Target, a bacterial dihydrofolate reductase: MEIIIIAAIARNRIIGRDGKMPWHIPEELRLFKKTTMGHPLIMGRKTFESFPGPLPGRRHIVLSRNPDYMPRGGEYAASLAAALDLCEEGEKAFIIGGSQIFKQGLAVATGMILTLIHRDAEGDVTFPEFSEQEFIETGRKAYPDCSEPFTVITYRRNTARVET

Starting antibody Fv: VH: QVQLKQSGPGLVQPSQSLSITCTVSGFSLTKRSVHWVRQSPGKGLEWLGVIYKGGVTDYNTPFTSRLSINKDNSKSQVFFKMNSLQSNDTAIYYCARLGEGGGQIFEYWGQGTLVTVSA VL: DILLTQSPVILSVSPGERVSFSCRASQSIDIVVHWYQQRTNGSPRLLIKYTDELMDGIPSRFSGSGSGTDFTLSINSVESEDIADYYCQQSYGNLLTFGAGTKLELK

The site centered on an acidic target loop carrying Glu88 and Glu89, together with nearby Arg59, Glu75 and Leu86. The antibody's heavy chain (HC) covered this patch, while its light chain (LC) reached target Lys33, Met37, Pro56 and Gly57. Residues are numbered sequentially along each chain, and those marked HC or LC belong to the antibody.

All structures and effects came from comparing computed models, not from measurement. Each mutant was built on and judged against the reference, meaning the best design up to that point.

## HC R32Y

The HC R32Y swap gave a predicted loss. HC Arg32, in CDR-H1, had rested against target Glu88 and formed a salt bridge with it. Tyrosine touched both Glu88 and Glu89, and LC Tyr92 gained a backbone hydrogen bond to target Gly57, but the salt bridge was gone. Beside this acidic loop, positive charge was probably worth more than extra surface.

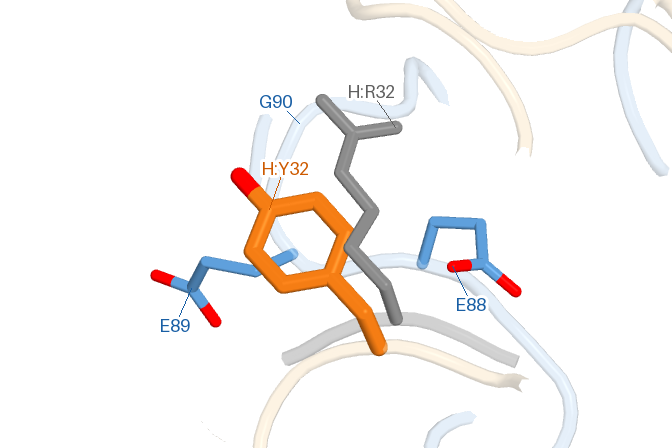
HC R32Y near target Glu88, Glu89 and Gly90, with the old side chain in gray, the new one in orange and target residues in blue. Here and below, any dashes link polar atoms that lie close in one sampled model; the description keeps to bonds found in a majority of the models.

## LC D30L/Y92H

Predicted affinity fell sharply with LC D30L/Y92H, and the mutant could not be placed reliably on the target. LC Asp30 in CDR-L1 had paired with target Lys33, and LC Tyr92 in CDR-L3 had lain against target Pro56. Leucine cannot make a salt bridge and histidine offers proline a smaller ring, so either swap may have been responsible.

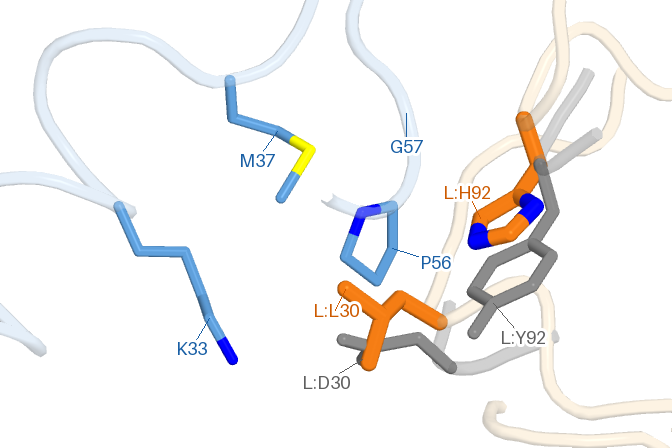
LC D30L/Y92H with target Lys33, Met37, Pro56 and Gly57.

## HC Y52N/G101H

HC Y52N/G101H was computed to be strongly unfavorable. HC Tyr52, in CDR-H2, had hydrogen-bonded to target Arg59 and Glu75 while packing against Arg59 and Leu86. Asparagine is polar but probably too short to do all this. In CDR-H3, histidine added bulk where HC Gly101 had only grazed target His39. No dependable structure emerged to help tell the effects apart.

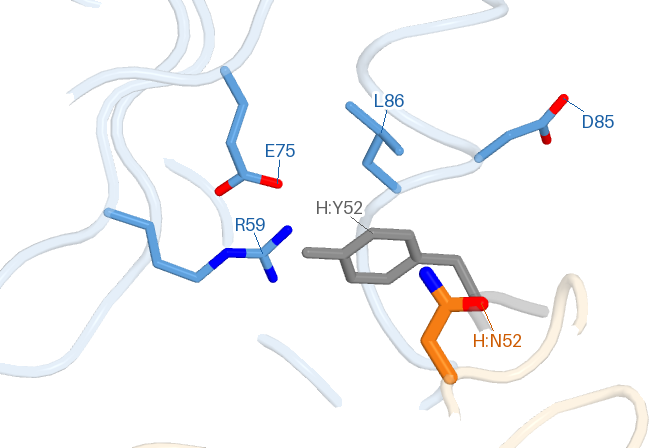
HC Y52N with target Arg59, Glu75, Asp85 and Leu86.

## HC G54H/G103N

A large predicted loss followed HC G54H/G103N, leaving the binding mode uncertain. HC Gly54 in CDR-H2 had brushed target Asp85, and HC Gly103 in CDR-H3 had made a backbone-to-backbone hydrogen bond with target Gly38. Glycine allows close approaches and unusual turns, which a side chain at either position might have prevented.

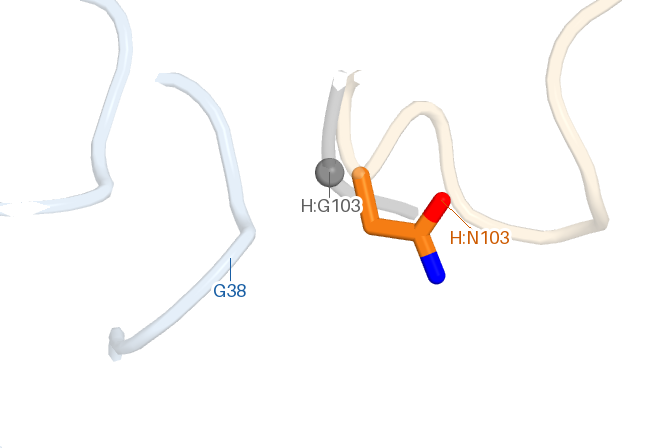
HC G103N near target Gly38, with the mutant laid onto the reference's pose.

## HC Y52L

With HC Y52L alone, predicted affinity dropped steeply and no convincing complex was found. Leucine is hydrophobic enough to suit target Leu86, but it has neither a flat ring nor a hydroxyl for target Arg59 and Glu75. This single swap suggested that hydrophobicity was not enough here.

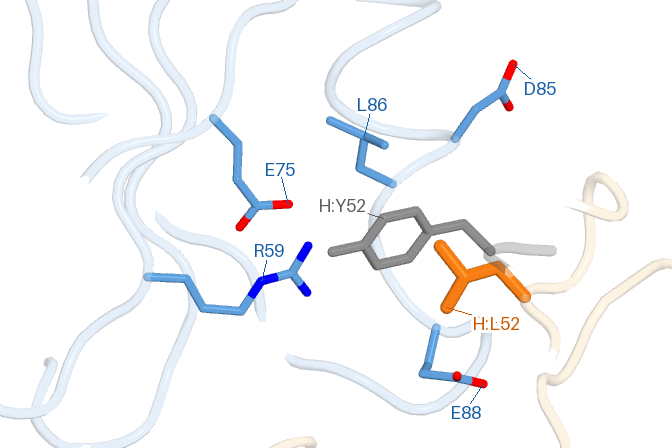
HC Y52L with target Arg59, Glu75, Asp85, Leu86 and Glu88.

## HC Y52S/LC Y92D

Combining HC Y52S with LC Y92D brought a large predicted loss and no settled pose. Serine kept a hydroxyl but lacked the ring that had carried it out to target Arg59 and Glu75. Aspartate put a charge where a ring had met nonpolar target Pro56. Both swaps could have cost packing.

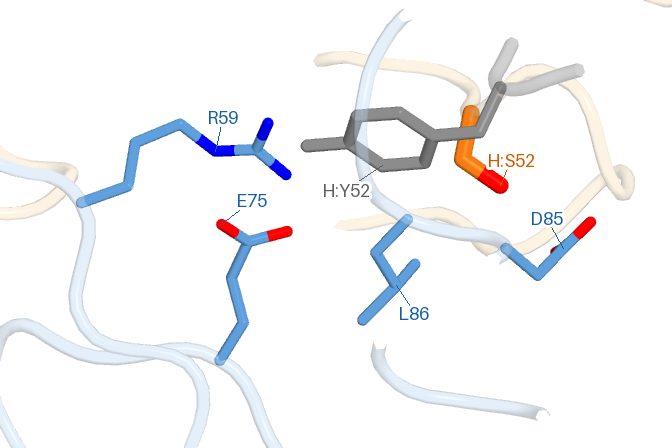
HC Y52S with target Arg59, Glu75, Asp85 and Leu86.

## HC R32Y/LC Y92F

The mutant HC R32Y/LC Y92F was computed to be highly unfavorable, with no trustworthy placement. HC R32Y alone had been less damaging, so removing the LC Tyr92 hydroxyl seemed to add to the harm in this background. The contacts did not explain why, since phenylalanine should still be able to lie against target Pro56.

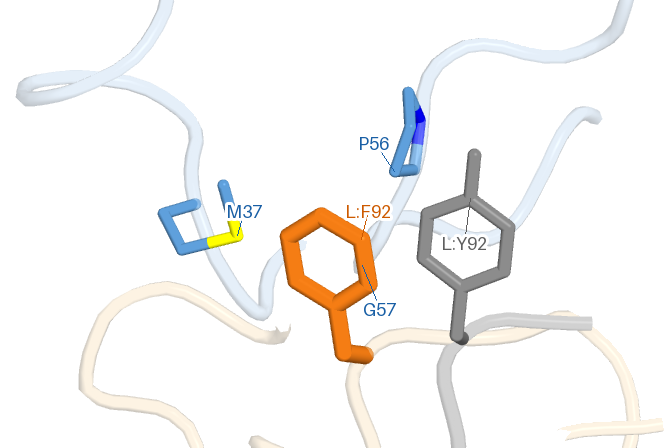
LC Y92F with target Met37, Pro56 and Gly57.

## HC V56K/D58Y

HC V56K/D58Y, both in CDR-H2, gave a predicted gain and became the reference. HC Lys56 kept valine's contact with target Leu86 and added a hydrogen bond to the backbone of target Tyr76. Lysine can serve both roles because its charged tip follows a long hydrocarbon stem. HC Asp58 had made no lasting contact, whereas tyrosine leaned on target Glu75, and removing an acid near that glutamate may also have eased repulsion. Neither swap could be credited alone.

Elsewhere, HC Lys53 gained a hydrogen bond to the target Leu84 backbone, LC Val32 reached target Met37, and LC Tyr92 formed a backbone bond with target Gly57. HC Arg32 lost its salt bridge, and HC Lys53 its packing against target Cys87.

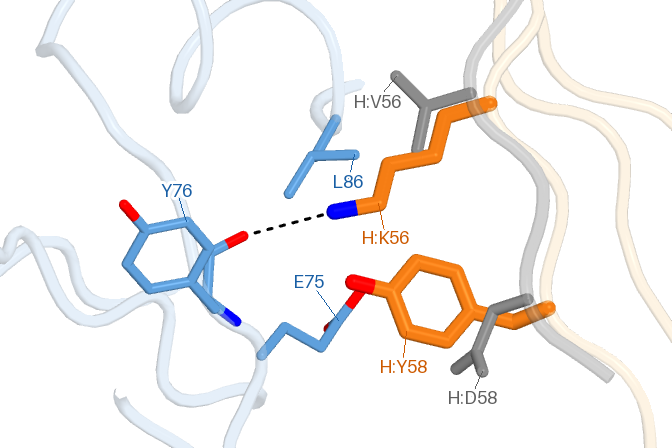
HC V56K/D58Y with target Glu75, Tyr76 and Leu86.

## HC Y52H/G54Y

Predicted affinity fell far below the new reference with HC Y52H/G54Y, whose orientation on the target was unresolved. Histidine has a ring and can hydrogen-bond, but may have lacked the reach to link target Arg59 and Glu75. Tyrosine in place of HC Gly54 could also have crowded target Asp85.

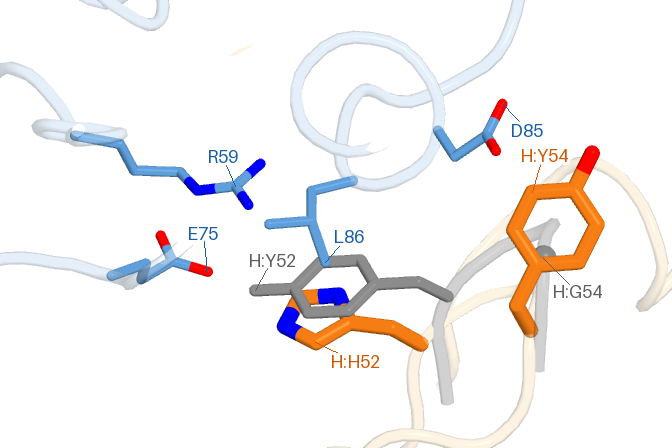
HC Y52H/G54Y with target Arg59, Glu75, Asp85 and Leu86.

## HC Y58R

The HC Y58R swap was computed to be favorable and was carried forward with HC Lys56 as the new reference. Arginine still lay against target Glu75 and now formed a salt bridge with it. HC Arg32 regained its bridge to target Glu88 and HC Lys53 its packing with target Cys87, although LC Val32 slipped away from target Met37. The progression from acidic to neutral to basic suggested that charge complementarity mattered at this position.

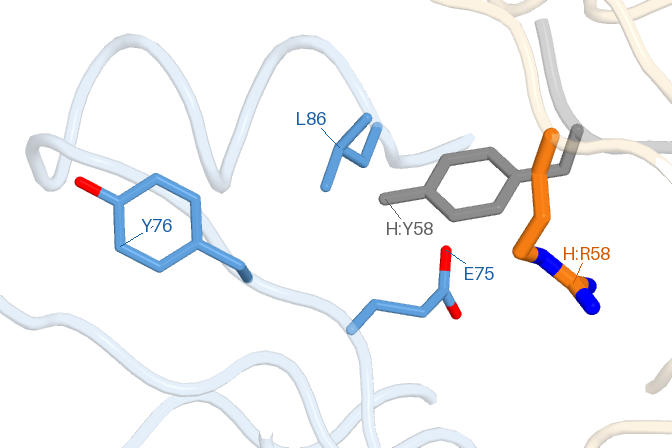
HC Y58R with target Glu75, Tyr76 and Leu86.

## HC L98D

HC L98D caused a large predicted loss, and no credible pose remained. HC Leu98, at the base of CDR-H3, had packed against target Glu88. Aspartate offered less nonpolar surface and would have set one negative charge beside another, a likely source of repulsion.

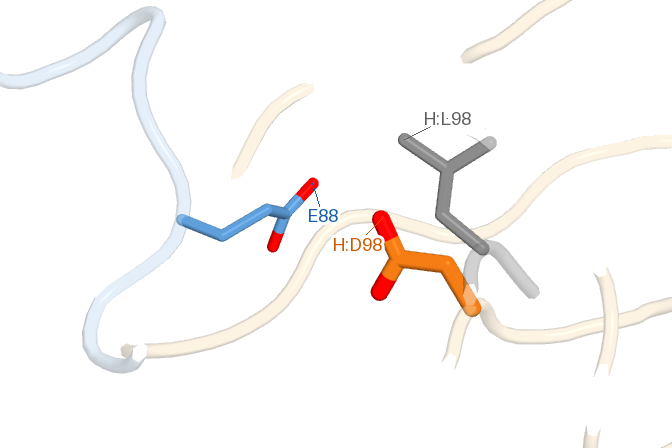
HC L98D beside target Glu88.

## HC S33R

For HC S33R, predicted affinity plunged, and the model could not position the antibody with confidence. HC Ser33 in CDR-H1 had held target Glu88 through both backbone and side-chain hydrogen bonds. Arginine had the complementary charge but was probably too large for this spot, and it may also have been repelled by target Arg59.

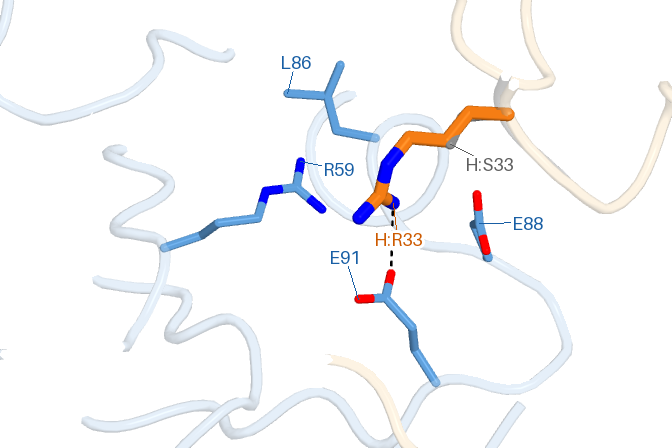
HC S33R with target Arg59, Leu86, Glu88 and Glu91.

## HC S33G/R58G

The paired swaps HC S33G/R58G were computed to be very unfavorable. HC Gly33 kept the backbone hydrogen bond to target Glu88 but lost the one from serine's hydroxyl. HC Gly58 no longer engaged target Glu75. Weakening the hold on two glutamates plausibly explained the result, though each swap's share was unknown.

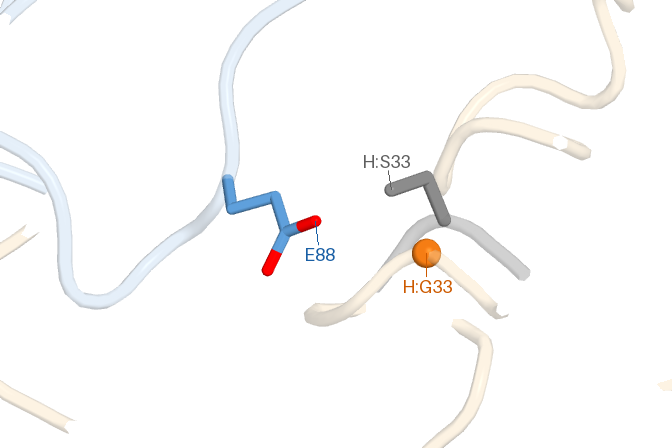
HC S33G beside target Glu88.

## HC R58H/L98N

HC R58H/L98N produced a heavy predicted loss. Histidine, shorter than arginine and mostly neutral, made no stable contact with target Glu75. HC Asn98 still touched target Glu88 and added a hydrogen bond, while the HC Gly103 backbone switched partners from target Gly38 to Glu91. The new bonds apparently did not offset some combination of the lost salt bridge, the replaced leucine and the altered CDR-H3 contact.

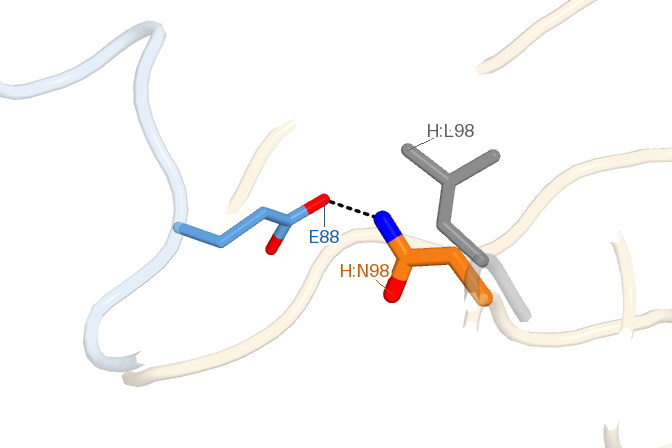
HC L98N beside target Glu88.

## HC G102K/LC V32S

Predicted affinity was essentially unchanged by HC G102K/LC V32S, so the reference was kept. HC Gly102 in CDR-H3 had only skimmed target Gly38 and Glu91. Lysine settled against target Gly38 and His39 and hydrogen-bonded to the Met37 backbone. In CDR-L1, serine gave up valine's contact with target Gly57. The two effects may have canceled, or both may have been small.

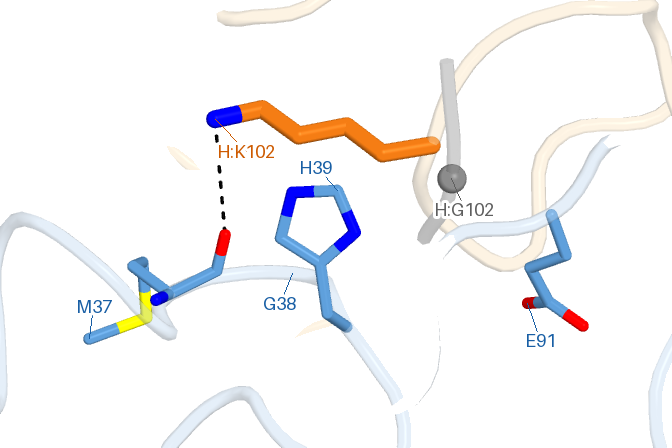
HC G102K with target Met37, Gly38, His39 and Glu91.

## HC L98F/G103A

A steep predicted loss came with HC L98F/G103A, for which no reliable complex was obtained. Both swaps added bulk to CDR-H3. Phenylalanine may have overfilled leucine's space beside target Glu88, and even alanine's methyl group could have disturbed the backbone bond to target Gly38.

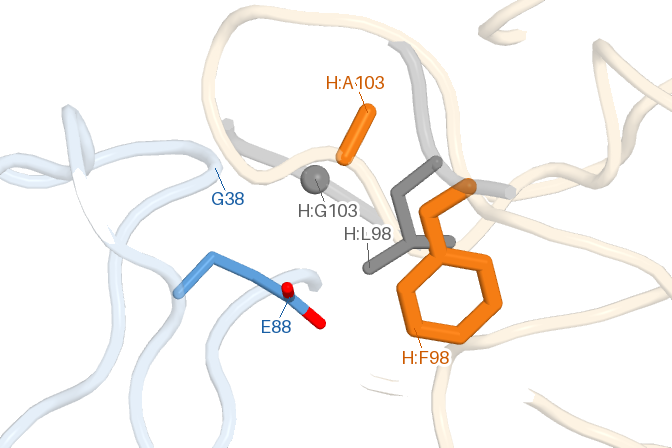
HC L98F/G103A with target Gly38 and Glu88.

## HC Y52L with Lys56 and Arg58

HC Y52L, retested on the current reference, was computed to be strongly unfavorable and again lacked a well-defined pose. HC Lys56 and Arg58 did not rescue it, suggesting that their contacts supplemented those of HC Tyr52 with target Arg59, Glu75 and Leu86 but could not replace them.

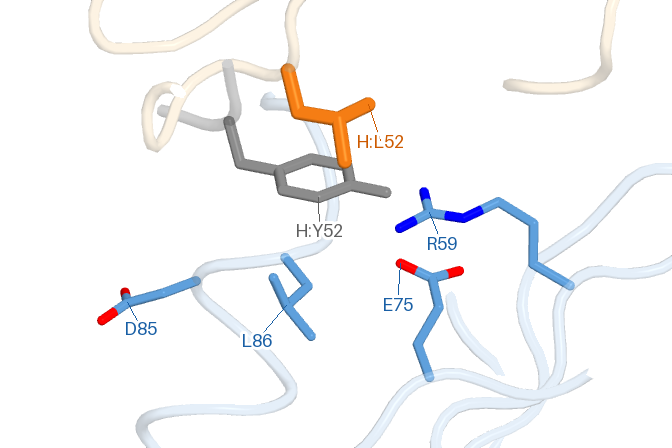
HC Y52L with target Arg59, Glu75, Asp85 and Leu86.

## The resulting design

The best design carried HC V56K/D58R. It showed a large predicted gain over the start, with a moderately confident modelled interface.

Final sequence: VH: QVQLKQSGPGLVQPSQSLSITCTVSGFSLTKRSVHWVRQSPGKGLEWLGVIYKGGKTRYNTPFTSRLSINKDNSKSQVFFKMNSLQSNDTAIYYCARLGEGGGQIFEYWGQGTLVTVSA VL: DILLTQSPVILSVSPGERVSFSCRASQSIDIVVHWYQQRTNGSPRLLIKYTDELMDGIPSRFSGSGSGTDFTLSINSVESEDIADYYCQQSYGNLLTFGAGTKLELK

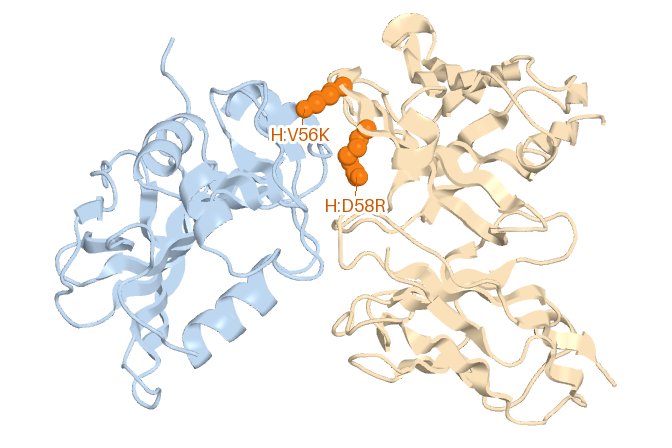
The final complex, with the target in pale blue, the antibody in pale orange and the side chains that differ from the start as orange spheres.

The predictions favored positive charge facing this target's glutamates wherever it fitted: HC Arg32 at Glu88, HC Lys53 at Glu89 and HC Arg58 at Glu75. HC Lys56 both covered target Leu86 and reached the Tyr76 backbone. At the center they favored tyrosine at HC 52, with small, polar HC Ser33 and nonpolar HC Leu98 around target Glu88.

On less direct evidence from paired swaps, they also favored keeping HC Gly54 and Gly103, LC Asp30 opposite target Lys33, and LC Tyr92 against target Pro56. The changes to avoid were replacing HC Tyr52, putting an acid beside target Glu88, removing the arginines at HC 32 or 58, and forcing a large side chain into HC 33, even one with the complementary charge.